How do you get a helix to hold on to a protein surface where greasy and charged side chains lie side by side? That was the problem posed by our target, a META domain-containing protein from Mangrovibacterium. Its strands offered methionine and phenylalanine right beside lysine, arginine and glutamate, and covering such charges costs water contacts that a binder has to repay.

Here was the target: MKNRITKRFKLIIFLVAMLVSASCQKTEGPTEQIFQSWEVTGFVSIESITYAKSDDTPIILTLDAGNTYSLQLNTNSCGGDLLKISGLSIQFDRPTCTEACCDSPFAERVVELLPSVSMYKVEDNTLRLSITDWGFIECELVEN

And here was the starting minibinder, 72 residues long: ESPNERYRRLFIEFSRLLEQVKDERQREEFFELYYAFARRYAKGGFGSPEEEEEFLRRLEELVERLARYVAQ

In silico complex, binder last:
């Protein structure tokens, strides 16, 4: 009869472990949450006013778990590789873009800044991309 | 050194030190402080030179605290 008692105890431990695992499904890991589409909304830097977003065209940065990214601008589309992504670190390879006229000054500045990004933080519906010696690119989650 | 030059120097130093923090939780905590200072500065509108100096002094203290943390 001792084997029946130990089996019930093991079932209780297993069920508790499953509950703990379900509680850990709330994603605090930054890497998984980043692989979504993000609208680039602005900058946090001394340049924010010079390159303020002045039109309603969404600028969309999409990060793929296959370590690639795409960037949809006013007219052009860009893409490239994520050379590094871990913890708080991220590195974008230089984007390759289509060559149509014309994207906004804001969109063009995003393209210029992207390879200089070194760190990121995802918090709820926001993505902040940090650029050493300059500031931040601010993004908001695109809801589907 | 102007206030803007001092800010830029401290901001560069902070970012460089932050990249050296290995513990992920500590990096996140310093990153949030770094972001808060950057956001306040980008907003501008300090009411006096004394308020701007106090802001820069606090940023300098934070950079020094991070430097000590990284050095240990």
């Amino acid at each position: 009869m001792k084997n029946r008692i130990t089996k019930r105890f093991k079932l209780i431990i297993f069920l508790v472990a499953m509950l703990v695992s379900a509680s850990c499904q709330k994603t605090e890991g930054p890497t998984e949450q980043i692989f979504q589409s993000w609208e680039v909304t602005g900058f946090v830097s001394i340049e924010s006013i010079t390159y303020a977003k002045s039109d309603d065209t969404p600028i969309i940065l999409t990060l793929d778990a296959g370590n690639t990214y795409s960037l949809q601008l006013n007219t052009n589309s860009c893409g490239g590789d994520l050379l590094k992504i871990s913890g708080l670190s991220i590195q974008f390879d230089r984007p390759t873009c289509t060559e149509a006229c014309c994207d906004s000054p804001f969109a063009e500045r995003v393209v210029e800044l992207l390879p200089s990004v070194s760190m990121y933080k995802v918090e709820d519906n926001t993505l902040r991309l940090s650029i050493t010696d300059w500031g931040f690119i601010e993004c908001e989650l695109v809801e589907n | 050194e102007s206030p803007n030059e001092r800010y830029r120097r401290l901001f560069i130093e902070f970012s460089r030190l932050l990249e050296q923090v290995k513990d992920e939780r500590q990096r996140e905590e310093f990153f949030e402080l770094y972001y808060a200072f950057a956001r306040r500065y980008a907003k501008g509108g300090f009411g006096s030179p004394e308020e701007e100096e106090e802001f820069l002094r606090r940023l300098e203290e934070l950079v020094e605290r991070l430097a000590r943390y990284v050095a240990q």

Every structure and binding outcome here came from computational prediction, not from measurement.

At the start, the binder's first helix laid Phe11 on target Trp134 and Gly135, and Leu18 on target Met119. Its second helix gathered Phe31, Tyr34, Tyr35 and Ala38 around target Phe136, while its Glu28 and Glu32 paired with target Lys121. Each mutant changed only the binder, and was built on and compared with the running best.

## Mutant 1

With p.Ile12Lys + p.Arg27Lys, the modelled interaction got stronger. Binder position 12, on the first helix, still lay against target Asp133, and position 27, on the second, against target Leu88. The partners were unchanged, so the contacts did not explain the gain. Both lysines were carried forward.

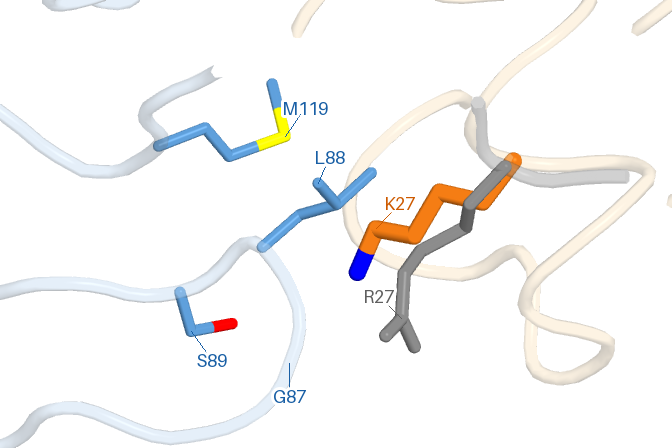
Binder p.Arg27Lys near target Leu88 and Met119, with the old side chain gray, the new one orange and target residues blue. Only one of the repeated predictions is pictured each time, with dashes for its possible hydrogen bonds; the text counts only contacts that most of the models share.

## Mutant 2

The mutation p.Tyr35Trp was predicted to impair binding severely. This second-helix tyrosine had rested on target Arg128 and Phe136 and hydrogen-bonded to Glu138. With tryptophan, the binder could not be placed reliably. Perhaps the larger ring, lacking the hydroxyl, suited that mixed patch poorly.

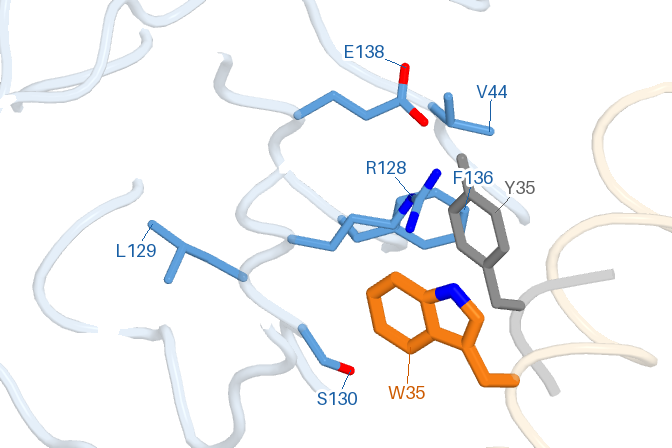
Binder p.Tyr35Trp among target Arg128, Phe136 and Glu138.

## Mutant 3

For p.Leu18Tyr, the predicted effect was strongly negative. Leucine had made a nonpolar contact with target Met119, and the mutant had no trustworthy binding arrangement. A rigid ring with a polar tip may have fitted badly there.

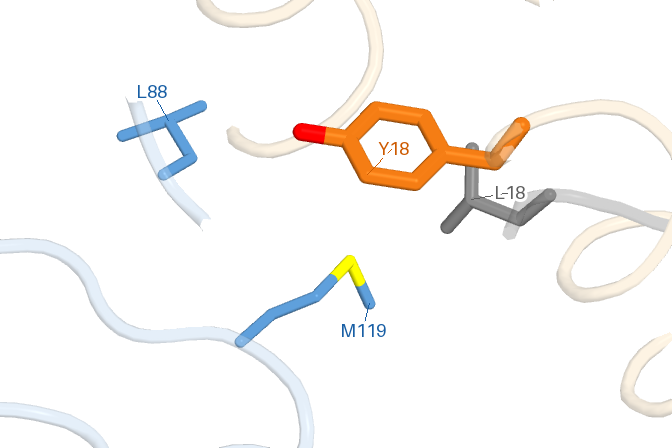
Binder p.Leu18Tyr beside target Leu88 and Met119.

## Mutant 4

Next door, p.Glu19His made the modelled interaction weaker. Glutamate had hydrogen-bonded to target Ser118 and Thr132. Histidine kept the bond to Ser118 and the contact with target Met119, but lost the bond to Thr132. A forked carboxylate was probably better at bridging those hydroxyls.

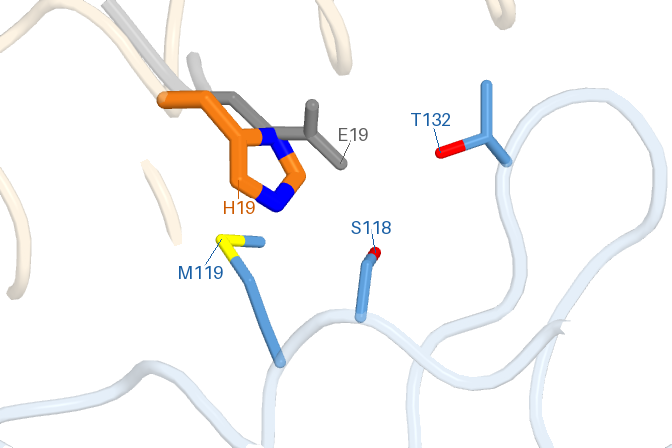
Binder p.Glu19His with target Ser118, Met119 and Thr132.

## Mutant 5

The pair p.Tyr35Glu + p.Ala38Met had a large negative predicted effect. Both original residues had touched target Phe136, and no dependable complex emerged without them. Losing the aromatic ring could have uncovered that surface, or methionine could have crowded it.

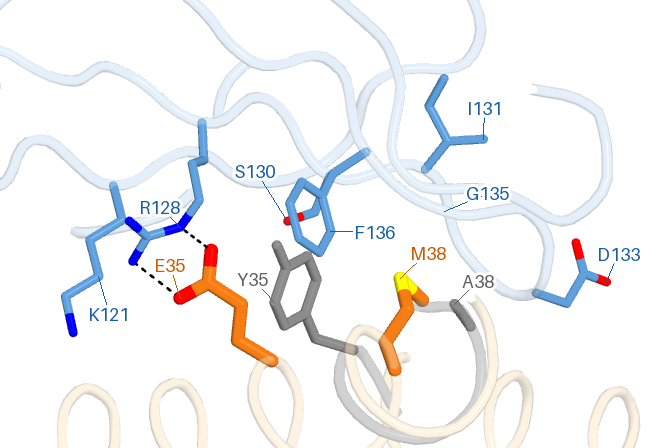
Binder p.Tyr35Glu + p.Ala38Met around target Arg128 and Phe136.

## Mutant 6

The reversal p.Lys12Ile left predicted binding about the same. Isoleucine touched target Ile46 as well as Asp133, and other contacts shifted, with binder Phe11 replacing binder Tyr41 against Ile46. This suggested that the earlier gain owed more to binder Lys27. The running best kept Lys12.

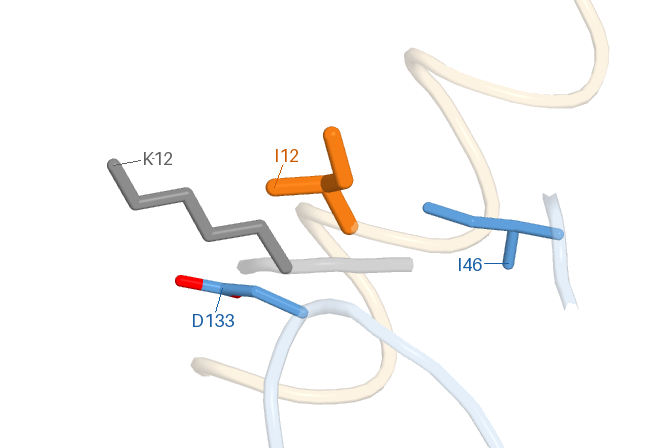
Binder p.Lys12Ile near target Ile46 and Asp133.

## Mutant 7

With p.Ala42Leu, the modelled interaction got much weaker. Alanine, far along the second helix, had sat against target Val44. You might expect leucine to welcome that neighbour, but the binder's placement became uncertain, leaving no contacts to explain why.

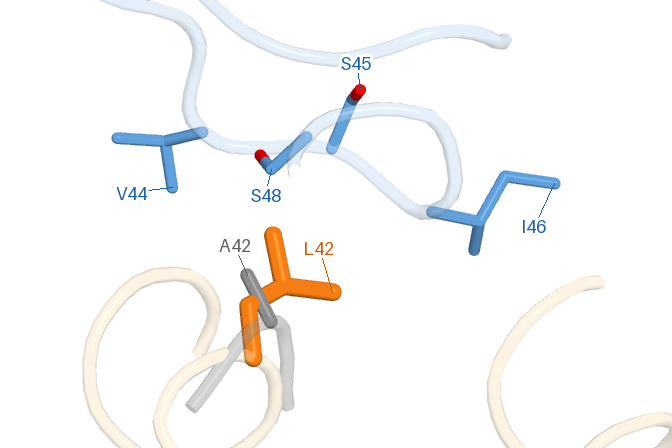
Binder p.Ala42Leu beside target Val44, Ser45, Ile46 and Ser48.

## Mutant 8

Together, p.Ser15Gln + p.Ala38Leu were predicted to impair binding greatly. Serine had touched target Thr132 and hydrogen-bonded to the backbone of Asp133, while alanine had met target Phe136. No convincing complex remained. Both side chains had grown, so crowding at either site was plausible.

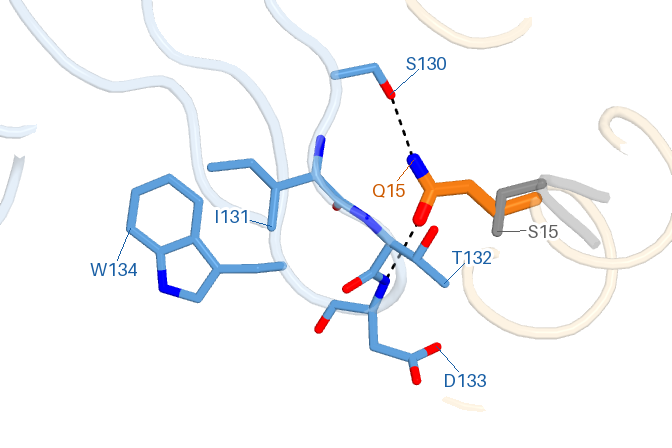
Binder p.Ser15Gln against target Thr132, Asp133 and Trp134.

## Mutant 9

The predicted effect of p.Lys12Tyr + p.Glu32Arg was sharply negative. Lysine had lain against target Asp133, and glutamate had formed a salt bridge with target Lys121. The mutant could not be positioned with confidence. Repulsion between arginine and Lys121 was a reasonable suspect, although the tyrosine could have contributed.

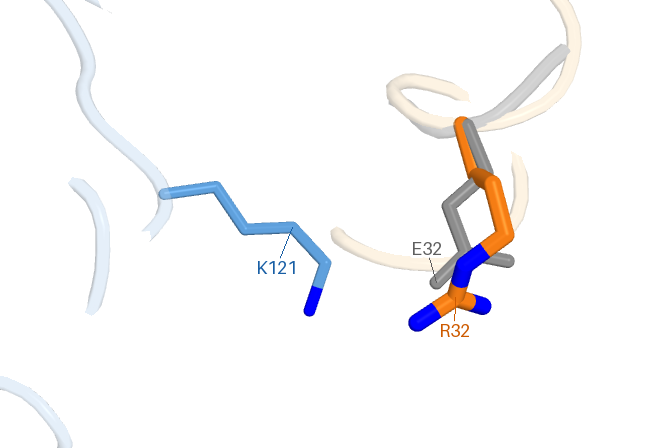
Binder p.Glu32Arg near target Lys121, with the mutant laid onto the earlier design's pose.

## Mutant 10

Then came p.Ala42Gln, which was predicted to improve binding. Glutamine kept alanine's contact with target Val44 and added hydrogen bonds to target Ser48 and the Phe43 backbone, although binder Tyr41 left target Ile46. Recall the leucine: this spot apparently accepted a longer side chain if its tip could satisfy polar groups. Gln42 joined the running best.

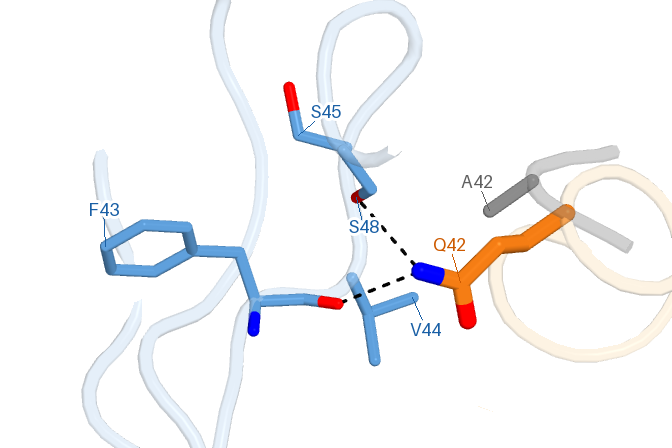
Binder p.Ala42Gln with target Phe43, Val44 and Ser48.

## Mutant 11

On the first helix, p.Arg8Pro + p.Glu19Lys made the modelled interaction far weaker. Arginine had leaned on target Ile46, and glutamate had bridged target Ser118 and Thr132. No reliable arrangement survived. Proline can disrupt a helix, and charged lysine cannot accept hydrogen bonds, so either might have been responsible.

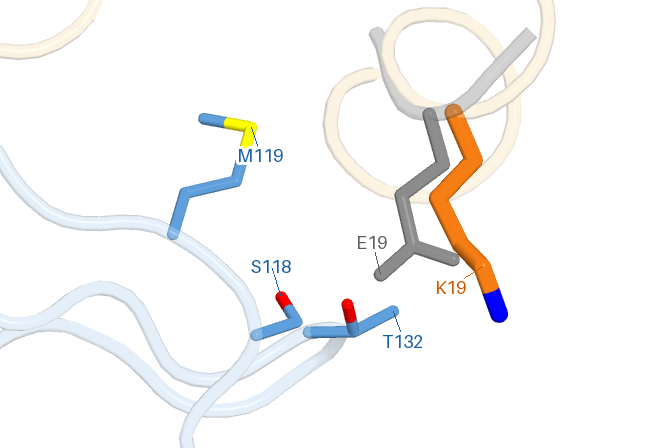
Binder p.Glu19Lys near target Ser118, Met119 and Thr132.

## Mutant 12

For p.Leu18Met + p.Glu24Pro, the predicted effect was heavily negative. Leucine had rested on target Met119, while glutamate, early in the second helix, had only grazed target Gly87 and Leu88. Neither replacement held a lasting contact. Lost leucine packing or a backbone constrained by proline could have explained it.

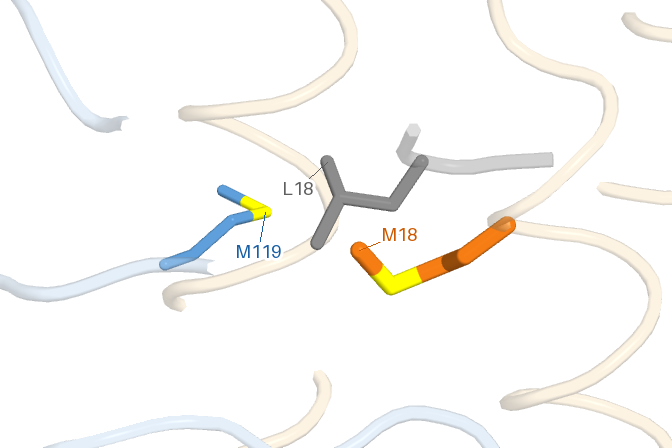
Binder p.Leu18Met beside target Met119.

## Mutant 13

The combination p.Glu28Asp + p.Phe31Tyr was predicted to impair binding. Aspartate retained the salt bridge to target Lys121 but lost the packing against it. Tyrosine kept phenylalanine's neighbours and added a hydrogen bond to target Ser130, while binder Glu19 lost its bond to target Ser118. The new bond seemingly did not repay the losses, but neither mutation was tested alone.

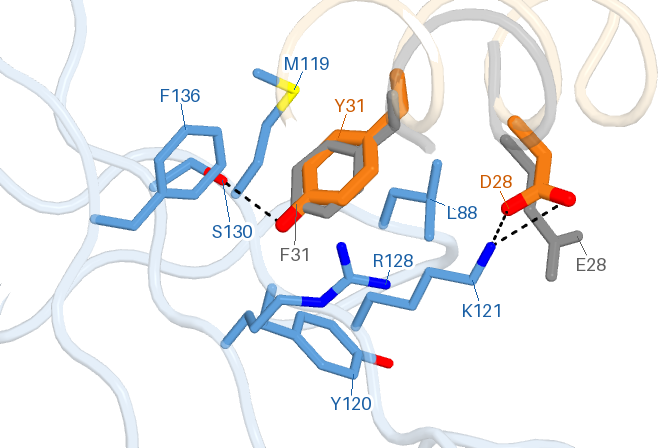
Binder p.Glu28Asp + p.Phe31Tyr over target Met119, Lys121, Ser130 and Phe136.

## Mutant 14

With p.Glu32Asp, the modelled interaction got much stronger. Glutamate had formed salt bridges with target Lys121 and Arg128. Aspartate kept the one to Lys121 and still sat near the like charge of target Glu123. The contacts did not explain so large a gain, though a shorter side chain may cost less to immobilize. Asp32 was carried forward.

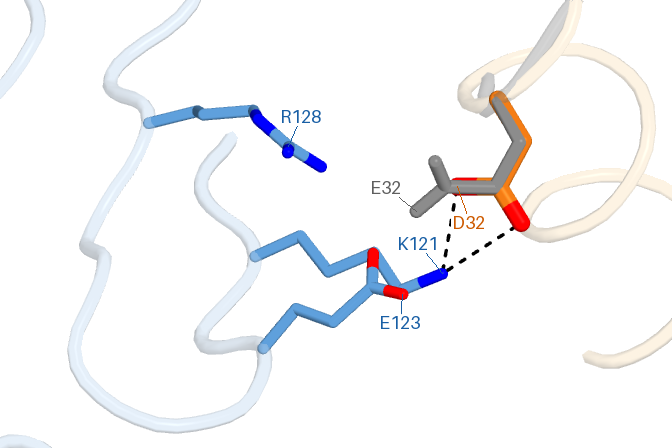
Binder p.Glu32Asp among target Lys121, Glu123 and Arg128.

## Mutant 15

The predicted effect of p.Lys12Asn + p.Tyr34Leu was positive. Asparagine stayed against target Asp133, and leucine took over tyrosine's contact with target Phe136. Further along, binder Arg39 reached target Val44, and binder Gln42 bonded to the backbone of target Ser45. The helices may have settled differently, through either mutation or both. Both entered the running best.

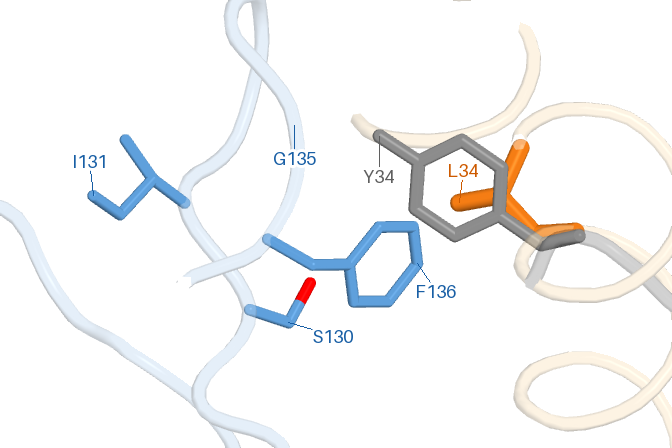
Binder p.Tyr34Leu beside target Gly135 and Phe136.

## Mutant 16

Under p.Tyr35Trp + p.Gln42Ala, the modelled interaction got weaker. This time tryptophan found a place, against target Val44, Arg128, Phe136 and Glu138, but without tyrosine's hydrogen bond to Glu138. Alanine gave up glutamine's hydrogen bonds and merely brushed Val44. Broader packing apparently could not replace those polar contacts.

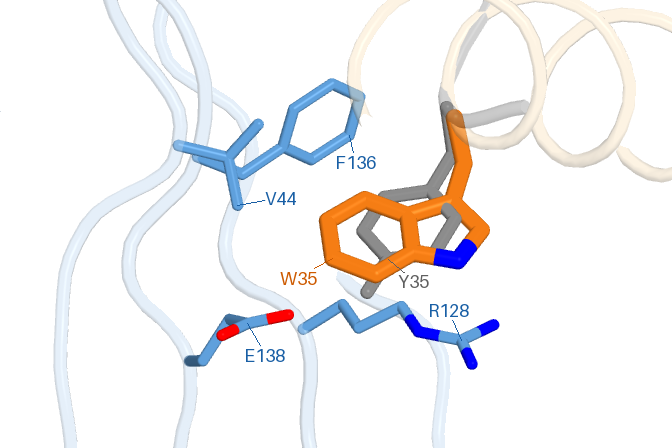
Binder p.Tyr35Trp with target Val44, Arg128, Phe136 and Glu138.

## Mutant 17

Introducing p.Asn12Glu + p.Arg16Tyr was predicted to impair binding. Glutamate put a negative charge beside target Asp133, where asparagine had been neutral. Tyrosine removed arginine's salt bridge to Asp133 and only skimmed target Thr132, and binder Ser15 lost its bond to the Asp133 backbone. Both changes plausibly worsened the charge match with this loop.

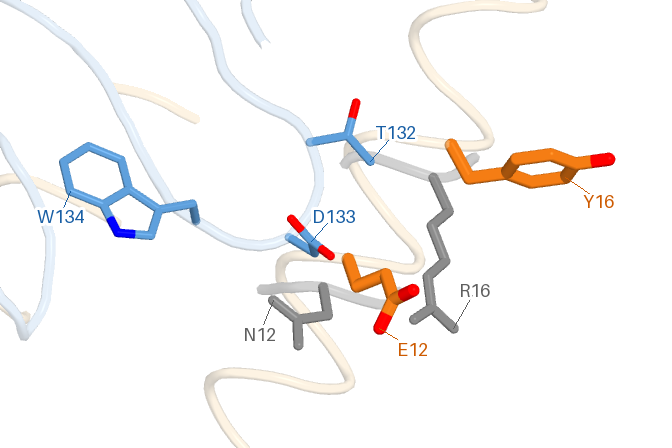
Binder p.Asn12Glu + p.Arg16Tyr near target Thr132, Asp133 and Trp134.

## Mutant 18

The charge reversal p.Arg25Glu had an essentially neutral predicted effect. Neither side chain at this second-helix position made persistent contact with the target, which probably explained the indifference. The running best kept Arg25.

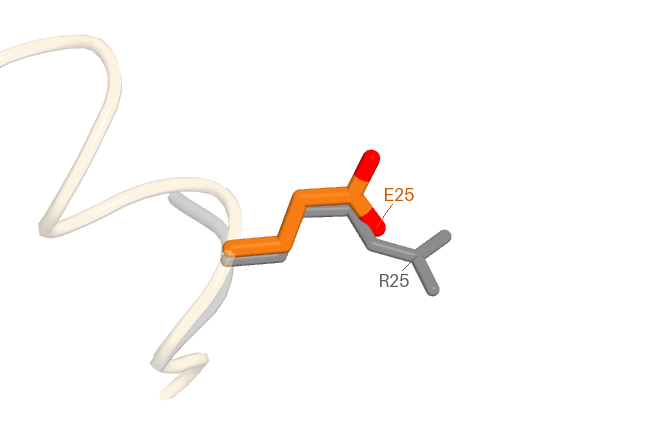
Binder p.Arg25Glu, with no target residue close enough to be drawn.

That left mutant 15 as the overall best, carrying p.Ile12Asn + p.Arg27Lys + p.Glu32Asp + p.Tyr34Leu + p.Ala42Gln relative to the start. Its interface was confidently modelled, and its predicted binding was far stronger than the starting design's.

Here was its sequence: ESPNERYRRLFNEFSRLLEQVKDERQKEEFFDLLYAFARRYQKGGFGSPEEEEEFLRRLEELVERLARYVAQ

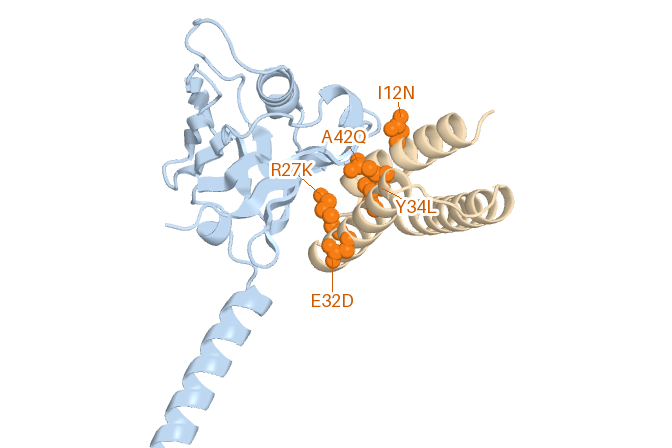
The whole final complex, with the target pale blue, the binder pale orange and side chains that differ from the start as orange spheres.

So what did this target want? The predictions favored a nonpolar centre, with binder Phe11 on target Trp134, binder Leu18 and Phe31 on target Met119, and binder Phe31, Leu34, Tyr35 and Ala38 around target Phe136. Tyrosine suited position 35, apparently by combining a ring with a hydrogen bond to target Glu138.

Around that centre, they favored polar side chains of matching reach: binder Glu19 for target Ser118 and Thr132, binder Gln42 for target Ser48 and the nearby backbone, and binder Glu28 and the short Asp32 for target Lys121. Binder Lys27 seemed preferable to arginine beside target Leu88, while binder Ser15 and Arg16 held target Asp133. Binder position 12 accommodated isoleucine, lysine or asparagine.

As for what to avoid in the binder, single mutations argued against tyrosine at 18, histidine at 19, tryptophan at 35 and leucine at 42. More tentatively, because these changes came in pairs, the predictions disfavored bulk at 15 and 38, proline in the helices, and like charges facing target Lys121 or Asp133.